# Mutating a minibinder against a bacterial transcriptional regulator

The binder covers a mixed surface on the C-terminal region of a bacterial transcriptional regulatory protein. One target helix offers hydrophobic side chains flanked by arginines, while neighbouring helices and loops add polar groups and aromatic rings.

Target sequence: MGADDYITKPFAFAELIARVRSILRRASSEKSNIIKIADLELDTVKHIVKRGDRIIELTAREFALLEYLMRNKGRVLTRTMIAEHIWDYHFDTGSNIIDVYVRRLRKKVDEGFSKKLIHTVRGVGYVIKEG

Starting binder, a helical protein of 94 residues: SYEAIKEKAKRMSPYGLAWLVIGYFEDYLFATEEDPNFKISEETADLIDSLTEELIKKLEALSKALGGKDKDVKELIYLFKQLRKQFREGYAAQ

Predicted structure:
Amino acid sequence: MGADDYITKPFAFAELIARVRSILRRASSEKSNIIKIADLELDTVKHIVKRGDRIIELTAREFALLEYLMRNKGRVLTRTMIAEHIWDYHFDTGSNIIDVYVRRLRKKVDEGFSKKLIHTVRGVGYVIKEG
Amino acid sequence: SYEAIKEKAKRMSPYGLAWLVIGYFEDYLFATEEDPNFKISEETADLIDSLTEELIKKLEALSKALGGKDKDVKELIYLFKQLRKQFREGYAAQ
Repeated sequence: MGADDYITKPFAFAELIARVRSILRRASSEKSNIIKIADLELDTVKHIVKRGDRIIELTAREFALLEYLMRNKGRVLTRTMIAEHIWDYHFDTGSNIIDVYVRRLRKKVDEGFSKKLIHTVRGVGYVIKEG
Repeated sequence: SYEAIKEKAKRMSPYGLAWLVIGYFEDYLFATEEDPNFKISEETADLIDSLTEELIKKLEALSKALGGKDKDVKELIYLFKQLRKQFREGYAAQ
């Protein structure tokens, strides 16, 4: 640590976010409500996601997206449906934010597993399903 | 609309709203990291600030209901106040 860091440096914005997420998981009740598709489990209370034995770390937005997909297992969700459900605001990050978050989520949920659960339906949207 | 979202936030649980608000802060952080010239609109900044204010009110009410004895709730209040402060400073400087 440099000399300037020990005097008055506030926590970085990213560090504050990480601390909030850690506390929110800890502050949740132990009474769980689990959504499951194949070996993927989502705890709606603790915001814990597991694929098989692997705990998957998601941001709050990635978690909300995964929950929405899982609650609609087998149904193709369009970018508009996802945007309206998860992003109910006009954040000027471009029209591709949904695709970016689906890609991040797919990497965390499916990468390294032979059975892929998150699927793209070209020209329509995204779906989570077995096979 | 932004006003409908603010009204909905009044009916959300403290933890549900906390997850929503932290998501907005994460979106903002990623936008500023992806584009050094990113400028958040006044309308969107007002939404984020208003939701954070509502959240802090809910957390303060929760802390009071728990007799001020829940350390996690008190720390969440502190952390969201710091996030709000840094967000406002970043907006003012853009």

All structures and binding changes here are computed from modelled interfaces, not measured. Each mutant is made from the baseline, the best design so far, and compared with it.

## F25L

Does F25L make the binder–target association less stable?

Prediction: No, stability is about the same. On binder helix 2, F25 rests against target F13 and I17. Leucine keeps only the F13 contact, while binder I22 gains one with target R21. A smaller hydrophobic side chain seems adequate, but the baseline keeps F25.

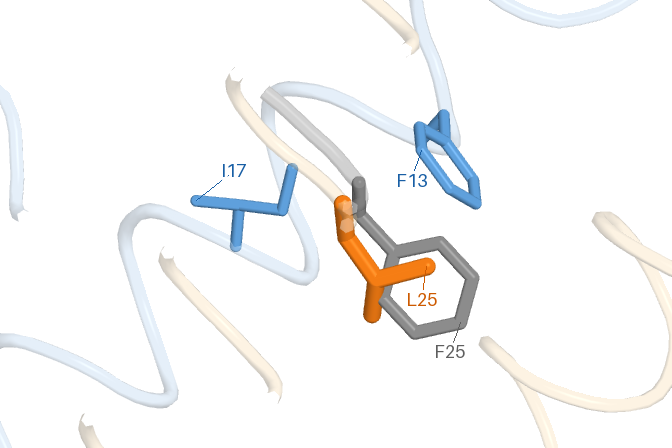
F25L beside target F13 and I17, with the old side chain gray, the new one orange and target residues blue. Here and below, any dashes link polar atoms that lie close in one sampled model; the text follows the consensus of the predictions, so the two can differ.

## E26D and D72I

Is binding diminished in the mutant carrying E26D and D72I?

Prediction: No, it is undiminished. E26, on binder helix 2, touches target I17 and T59, forms a salt bridge with R21 and hydrogen-bonds to the A60 backbone. The shorter aspartate keeps only the salt bridge. On binder helix 4, D72I gives up a salt bridge to target R26 and most of its contact with I23. These losses do not explain the level result, and neither mutation is kept.

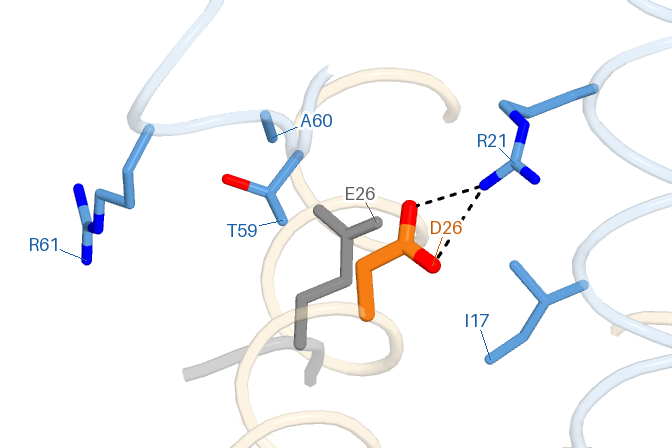
E26D with target I17, R21, T59, A60 and R61.

## Y24W and E26H

Would Y24W with E26H help or hurt the interaction?

Prediction: Hurt. On binder helix 2, Y24 lies against target Y89, whereas tryptophan finds no lasting partner. Histidine loses the glutamate's contacts and only grazes target R26, and the binder shifts position. Losing the negative charge may be responsible, though the two effects cannot be separated. Both mutations are dropped.

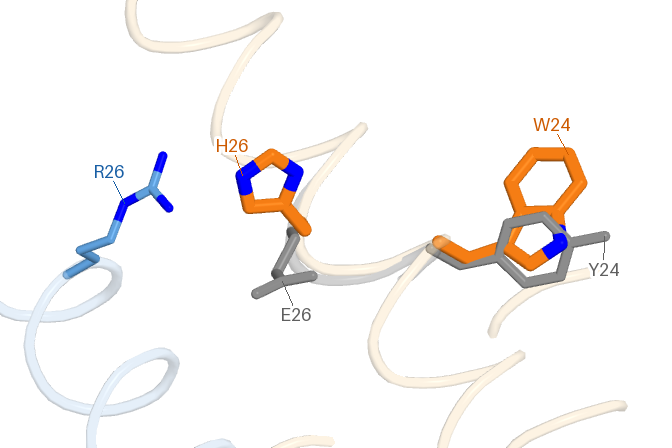
E26H and Y24W with target R26, the old binder laid onto the new pose.

## Y15R and I22L

What happens to binding when the binder carries Y15R and I22L?

Prediction: Binding probably improves. Both sit on binder helix 2. Y15 lies against target L24 and A27; arginine instead hydrogen-bonds to the backbones of L24 and V45 and touches S28. Leucine keeps the isoleucine's contacts with target I17 and V20 and adds R21. The gain could come from hydrogen bonding or from better packing. Both mutations enter the baseline.

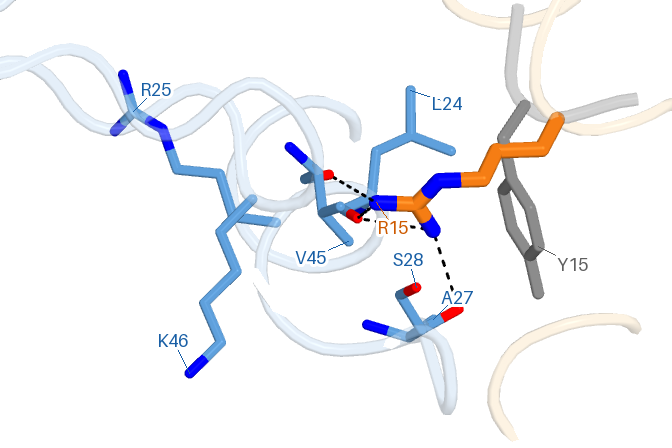
Y15R with target L24, R25, A27, S28, V45 and K46.

## F87Y

Would F87Y strengthen how the binder grips the target?

Prediction: No, binding stays roughly where it was. Either ring at this position on binder helix 4 only brushes target F13, so the added hydroxyl appears to have little to work with. The baseline keeps F87.

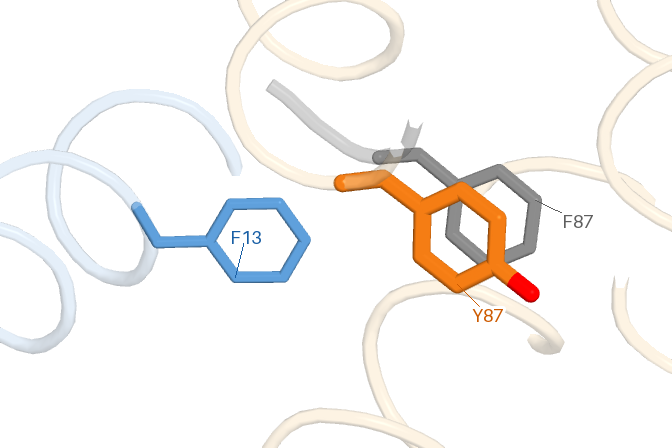
F87Y near target F13.

## E26I

Does E26I improve, impair or maintain binding?

Prediction: It likely impairs binding severely. The model can no longer place the binder reliably. Isoleucine cannot reproduce the glutamate's salt bridge with target R21 or its hydrogen bond to the A60 backbone. Since aspartate is tolerated here, the missing carboxylate is a plausible cause. E26 stays.

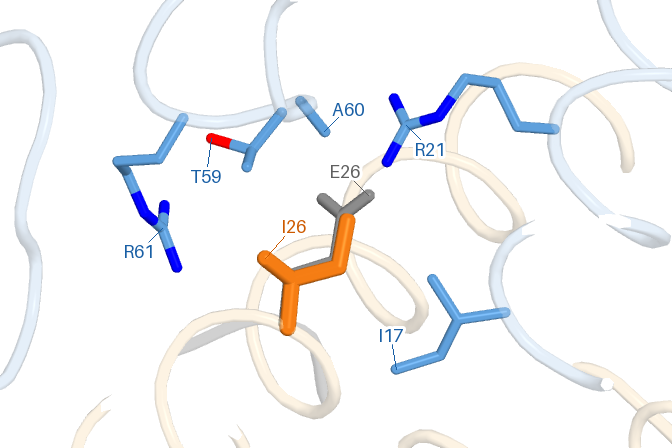
E26I laid onto the earlier design's pose, with target I17, R21, T59, A60 and R61.

## A18M

Does A18M make the association less stable?

Prediction: No, stability hardly changes. On binder helix 2, alanine and methionine both meet target L24. Some nearby packing disappears, including that of binder L76 against the same leucine, so the longer side chain may simply displace its neighbours. It is not adopted.

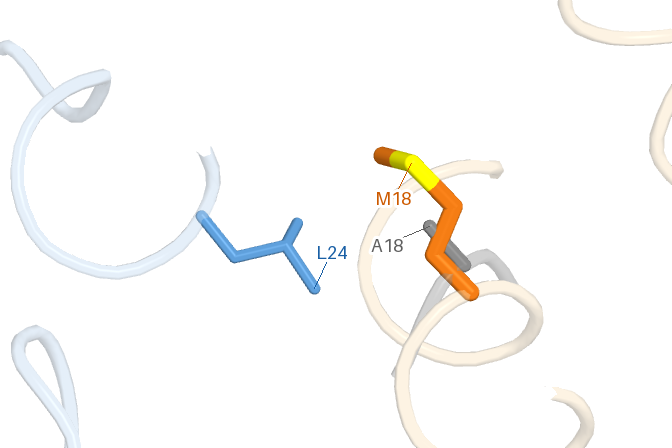
A18M beside target L24.

## E26Y and L76Y

Is binding diminished in the mutant carrying E26Y and L76Y?

Prediction: Yes, greatly diminished. No dependable bound arrangement emerges. E26Y removes the charge that pairs with target R21, while L76Y, on binder helix 4, puts a large ring where leucine fits against target V20, I23 and L24. Lost charge, crowding or both could be to blame. Neither mutation is kept.

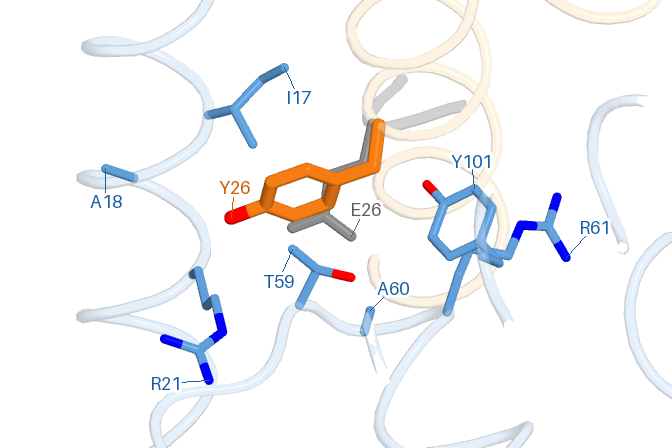
E26Y with target I17, A18, R21, T59, A60, R61 and Y101.

## F38L and E75D

Would F38L with E75D help or hurt the interaction?

Prediction: Neither, really. F38, in a binder loop, contacts target D92, whereas leucine only skims target F91. On binder helix 4, shortening E75 to aspartate removes a salt bridge with target R19 and most contact with I23. These interactions may contribute little overall. The baseline is unchanged.

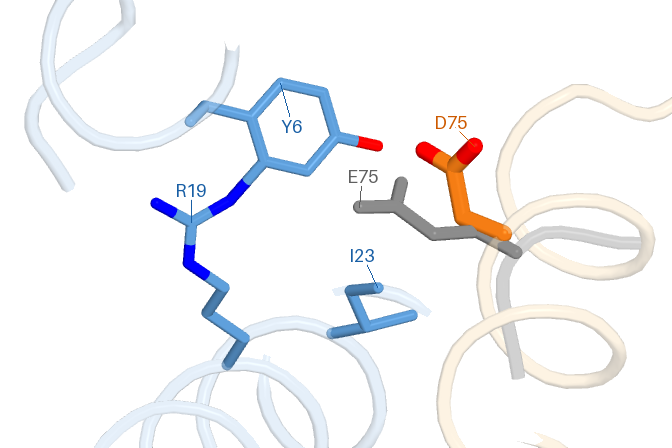
E75D with target Y6, R19 and I23.

## A18H

What happens to binding when the binder carries A18H?

Prediction: Binding probably stays level. Like alanine, histidine sits against target L24, although binder R15 loses its hydrogen bond to that residue's backbone. As with methionine, the site seems to accept extra bulk without rewarding it. A18 remains.

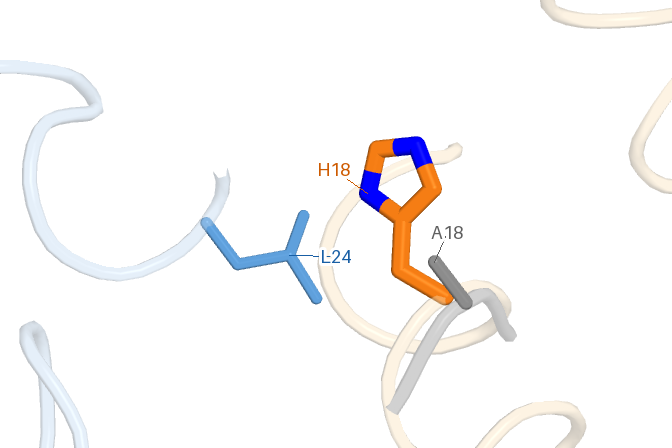
A18H beside target L24.

## A31E

Would A31E strengthen the binder's grip?

Prediction: No, the grip stays much as it was. A31, on binder helix 2, has only glancing contact with target T93. Glutamate also brushes target I97 but forms no salt bridge, which may be why its charge brings no benefit. It is not carried forward.

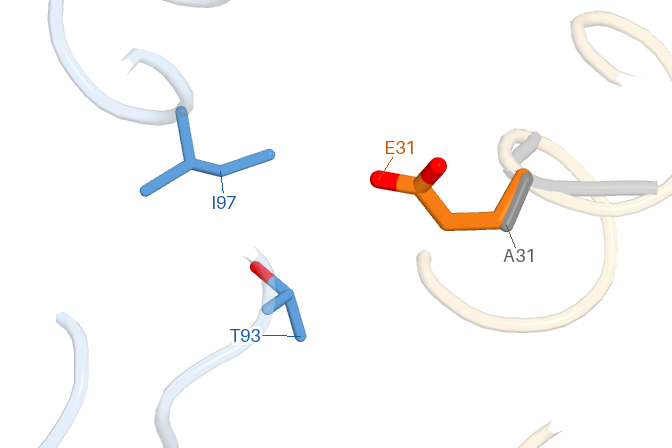
A31E near target T93 and I97.

## L29D

Does L29D improve, impair or maintain binding?

Prediction: It likely improves binding. L29, on binder helix 2, touches target F13, A14 and I17, and aspartate keeps F13 and I17. That local change does not explain the gain.

Elsewhere, binder W19 and E26 pick up packing against target A60, and E26 gains a hydrogen bond to the target R61 backbone, while binder D27 loses one to target Y101. The helix may be settling more favorably against this patch. L29D joins the baseline.

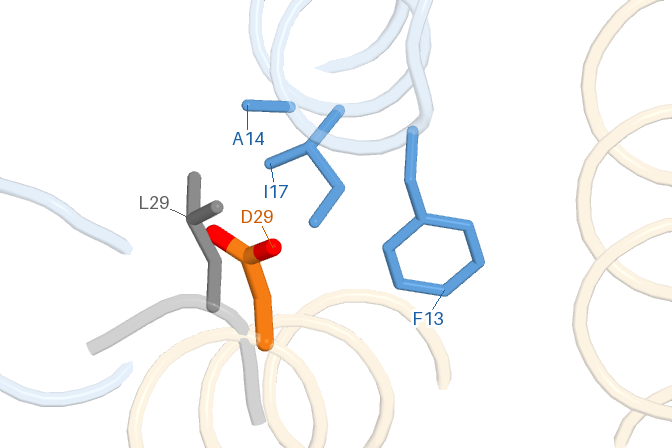
L29D with target F13, A14 and I17.

## L83T

Does L83T make the association less stable?

Prediction: Yes, it becomes less stable. L83, on binder helix 4, spans target F13 and L16. The shorter, more polar threonine reaches only F13. Binder Q86 picks up contact with target L16, but apparently cannot replace the leucine's hydrophobic cover. L83 stays.

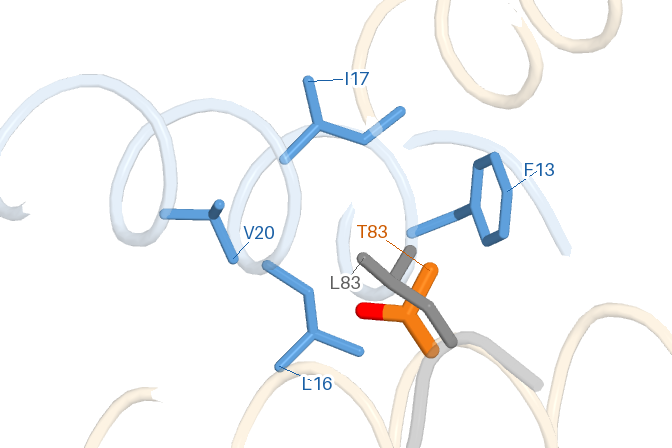
L83T with target F13, L16, I17 and V20.

## A18D and G23L

Is binding diminished in the mutant carrying A18D and G23L?

Prediction: Yes, sharply diminished. The model finds no convincing placement for the binder. Both mutations lie on its helix 2: A18D puts a charge beside hydrophobic target L24, and G23L adds bulk where glycine just meets target A60 and R61. Either could disrupt the fit, and both are discarded.

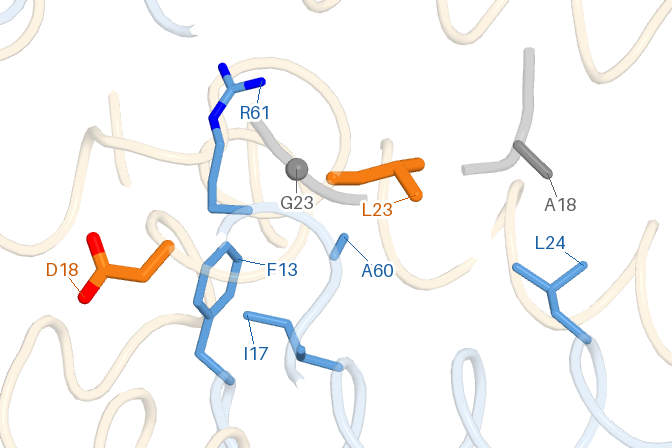
G23L and A18D laid onto the earlier design's pose, with target F13, I17, L24, A60 and R61.

## Y2R

Would Y2R help or hurt the interaction?

Prediction: Neither, to any real extent. Y2, on binder helix 1, leans on target Y89 in the baseline, while arginine holds no consistent contact. This aromatic pairing therefore looks dispensable, though the baseline retains Y2.

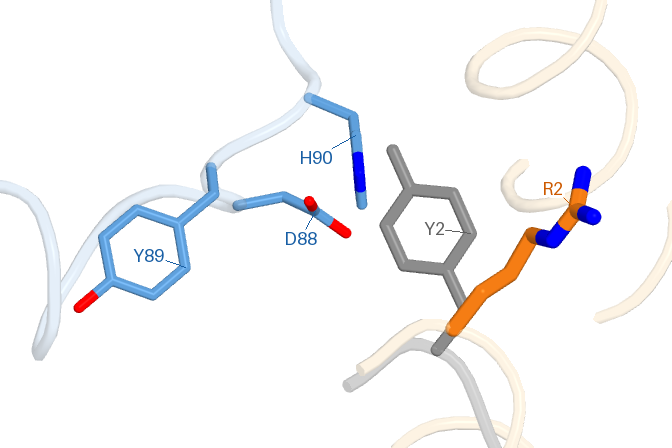
Y2R near target D88, Y89 and H90.

## G23A

What happens to binding when the binder carries G23A?

Prediction: Binding probably deteriorates. Glycine makes only light contact with target A60 and R61, whereas alanine presses against R61. Even a methyl group may hinder the close approach of binder helix 2, which would also fit the larger loss in the mutant containing G23L. G23 is retained.

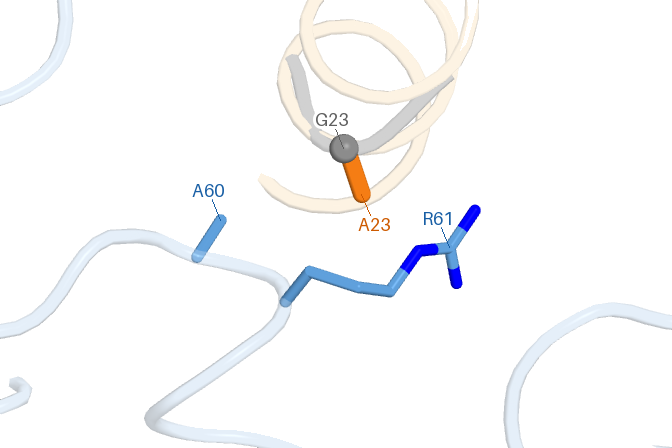
G23A beside target A60 and R61.

## R15Y

Would R15Y strengthen how the binder grips the target?

Prediction: No, binding stays about where it was. Restoring the starting tyrosine trades hydrogen bonds to the target L24 and V45 backbones, and contact with S28, for packing against A27. This suggests that I22L supplies most of the gain from the Y15R and I22L pair, although the background now also includes L29D. The baseline keeps R15.

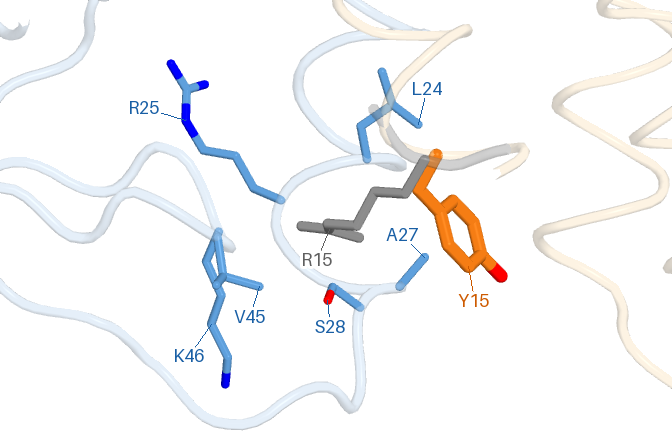
R15Y with target L24, R25, A27, S28, V45 and K46.

## G16A

Does G16A improve, impair or maintain binding?

Prediction: It likely improves binding. Neither glycine nor alanine at this site on binder helix 2 has a persistent target contact. Farther away, target H90 gains packing from binder Y24 and T44 and a hydrogen bond from binder D27. Alanine favors helices more than glycine does, so it may act indirectly by steadying the binder's fold. G16A enters the baseline.

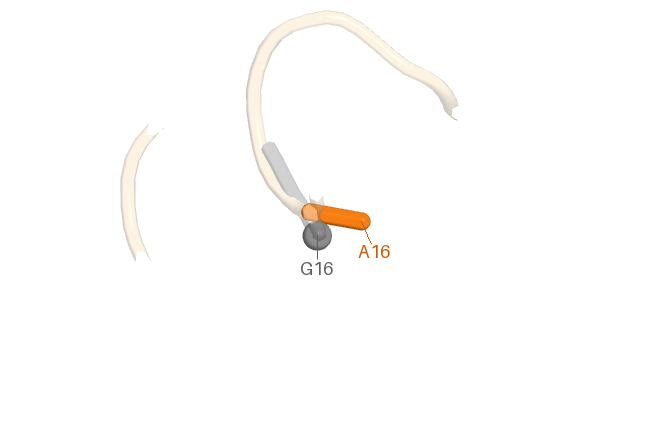
G16A, with no target residue close enough to be drawn.

## The design with Y15R, G16A, I22L and L29D

The best design overall carries these four mutations, all on helix 2. It is predicted to bind far better than the starting binder, and its interface is modelled with confidence.

Final sequence: SYEAIKEKAKRMSPRALAWLVLGYFEDYDFATEEDPNFKISEETADLIDSLTEELIKKLEALSKALGGKDKDVKELIYLFKQLRKQFREGYAAQ

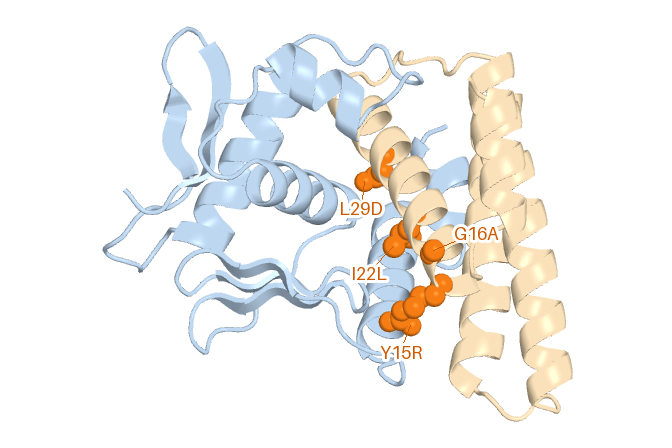
The whole final complex, with the target pale blue, the binder pale orange and the side chains that differ from the start as orange spheres.

## What this target wants from a binder

The predictions favor hydrophobic cover, supplied by binder helices 2 and 4, along target F13, L16, I17, V20, I23 and L24. Leucine appears to suit binder position 22 and does better than threonine at 83, while position 25 accepts phenylalanine or leucine. Binder W19, L76, L79 and F80 also line this surface, though none is tested alone.

Beside that strip, the predictions favor an acidic side chain at binder position 26. In the final model, its glutamate hydrogen-bonds to target T59 and Y101 and to the A60 and R61 backbones, while binder D27 forms a salt bridge with R61. Aspartate at 26 is tolerated in a double mutant, but every mutant lacking the acid fares worse. Among nearby binder positions, glycine is preferred at 23, aspartate at 29 and alanine at 16, the last without steady contact of its own.

Binder positions 2, 15, 31, 38, 72, 75 and 87 appear tolerant of the substitutions tried, and position 18 accepts alanine, methionine or histidine. The predictions argue against removing the acid at 26, adding bulk at 23 or placing a short polar residue at 83. Aspartate at 18, tryptophan at 24 and tyrosine at 76 also call for caution, although each is tested only alongside another suspect mutation.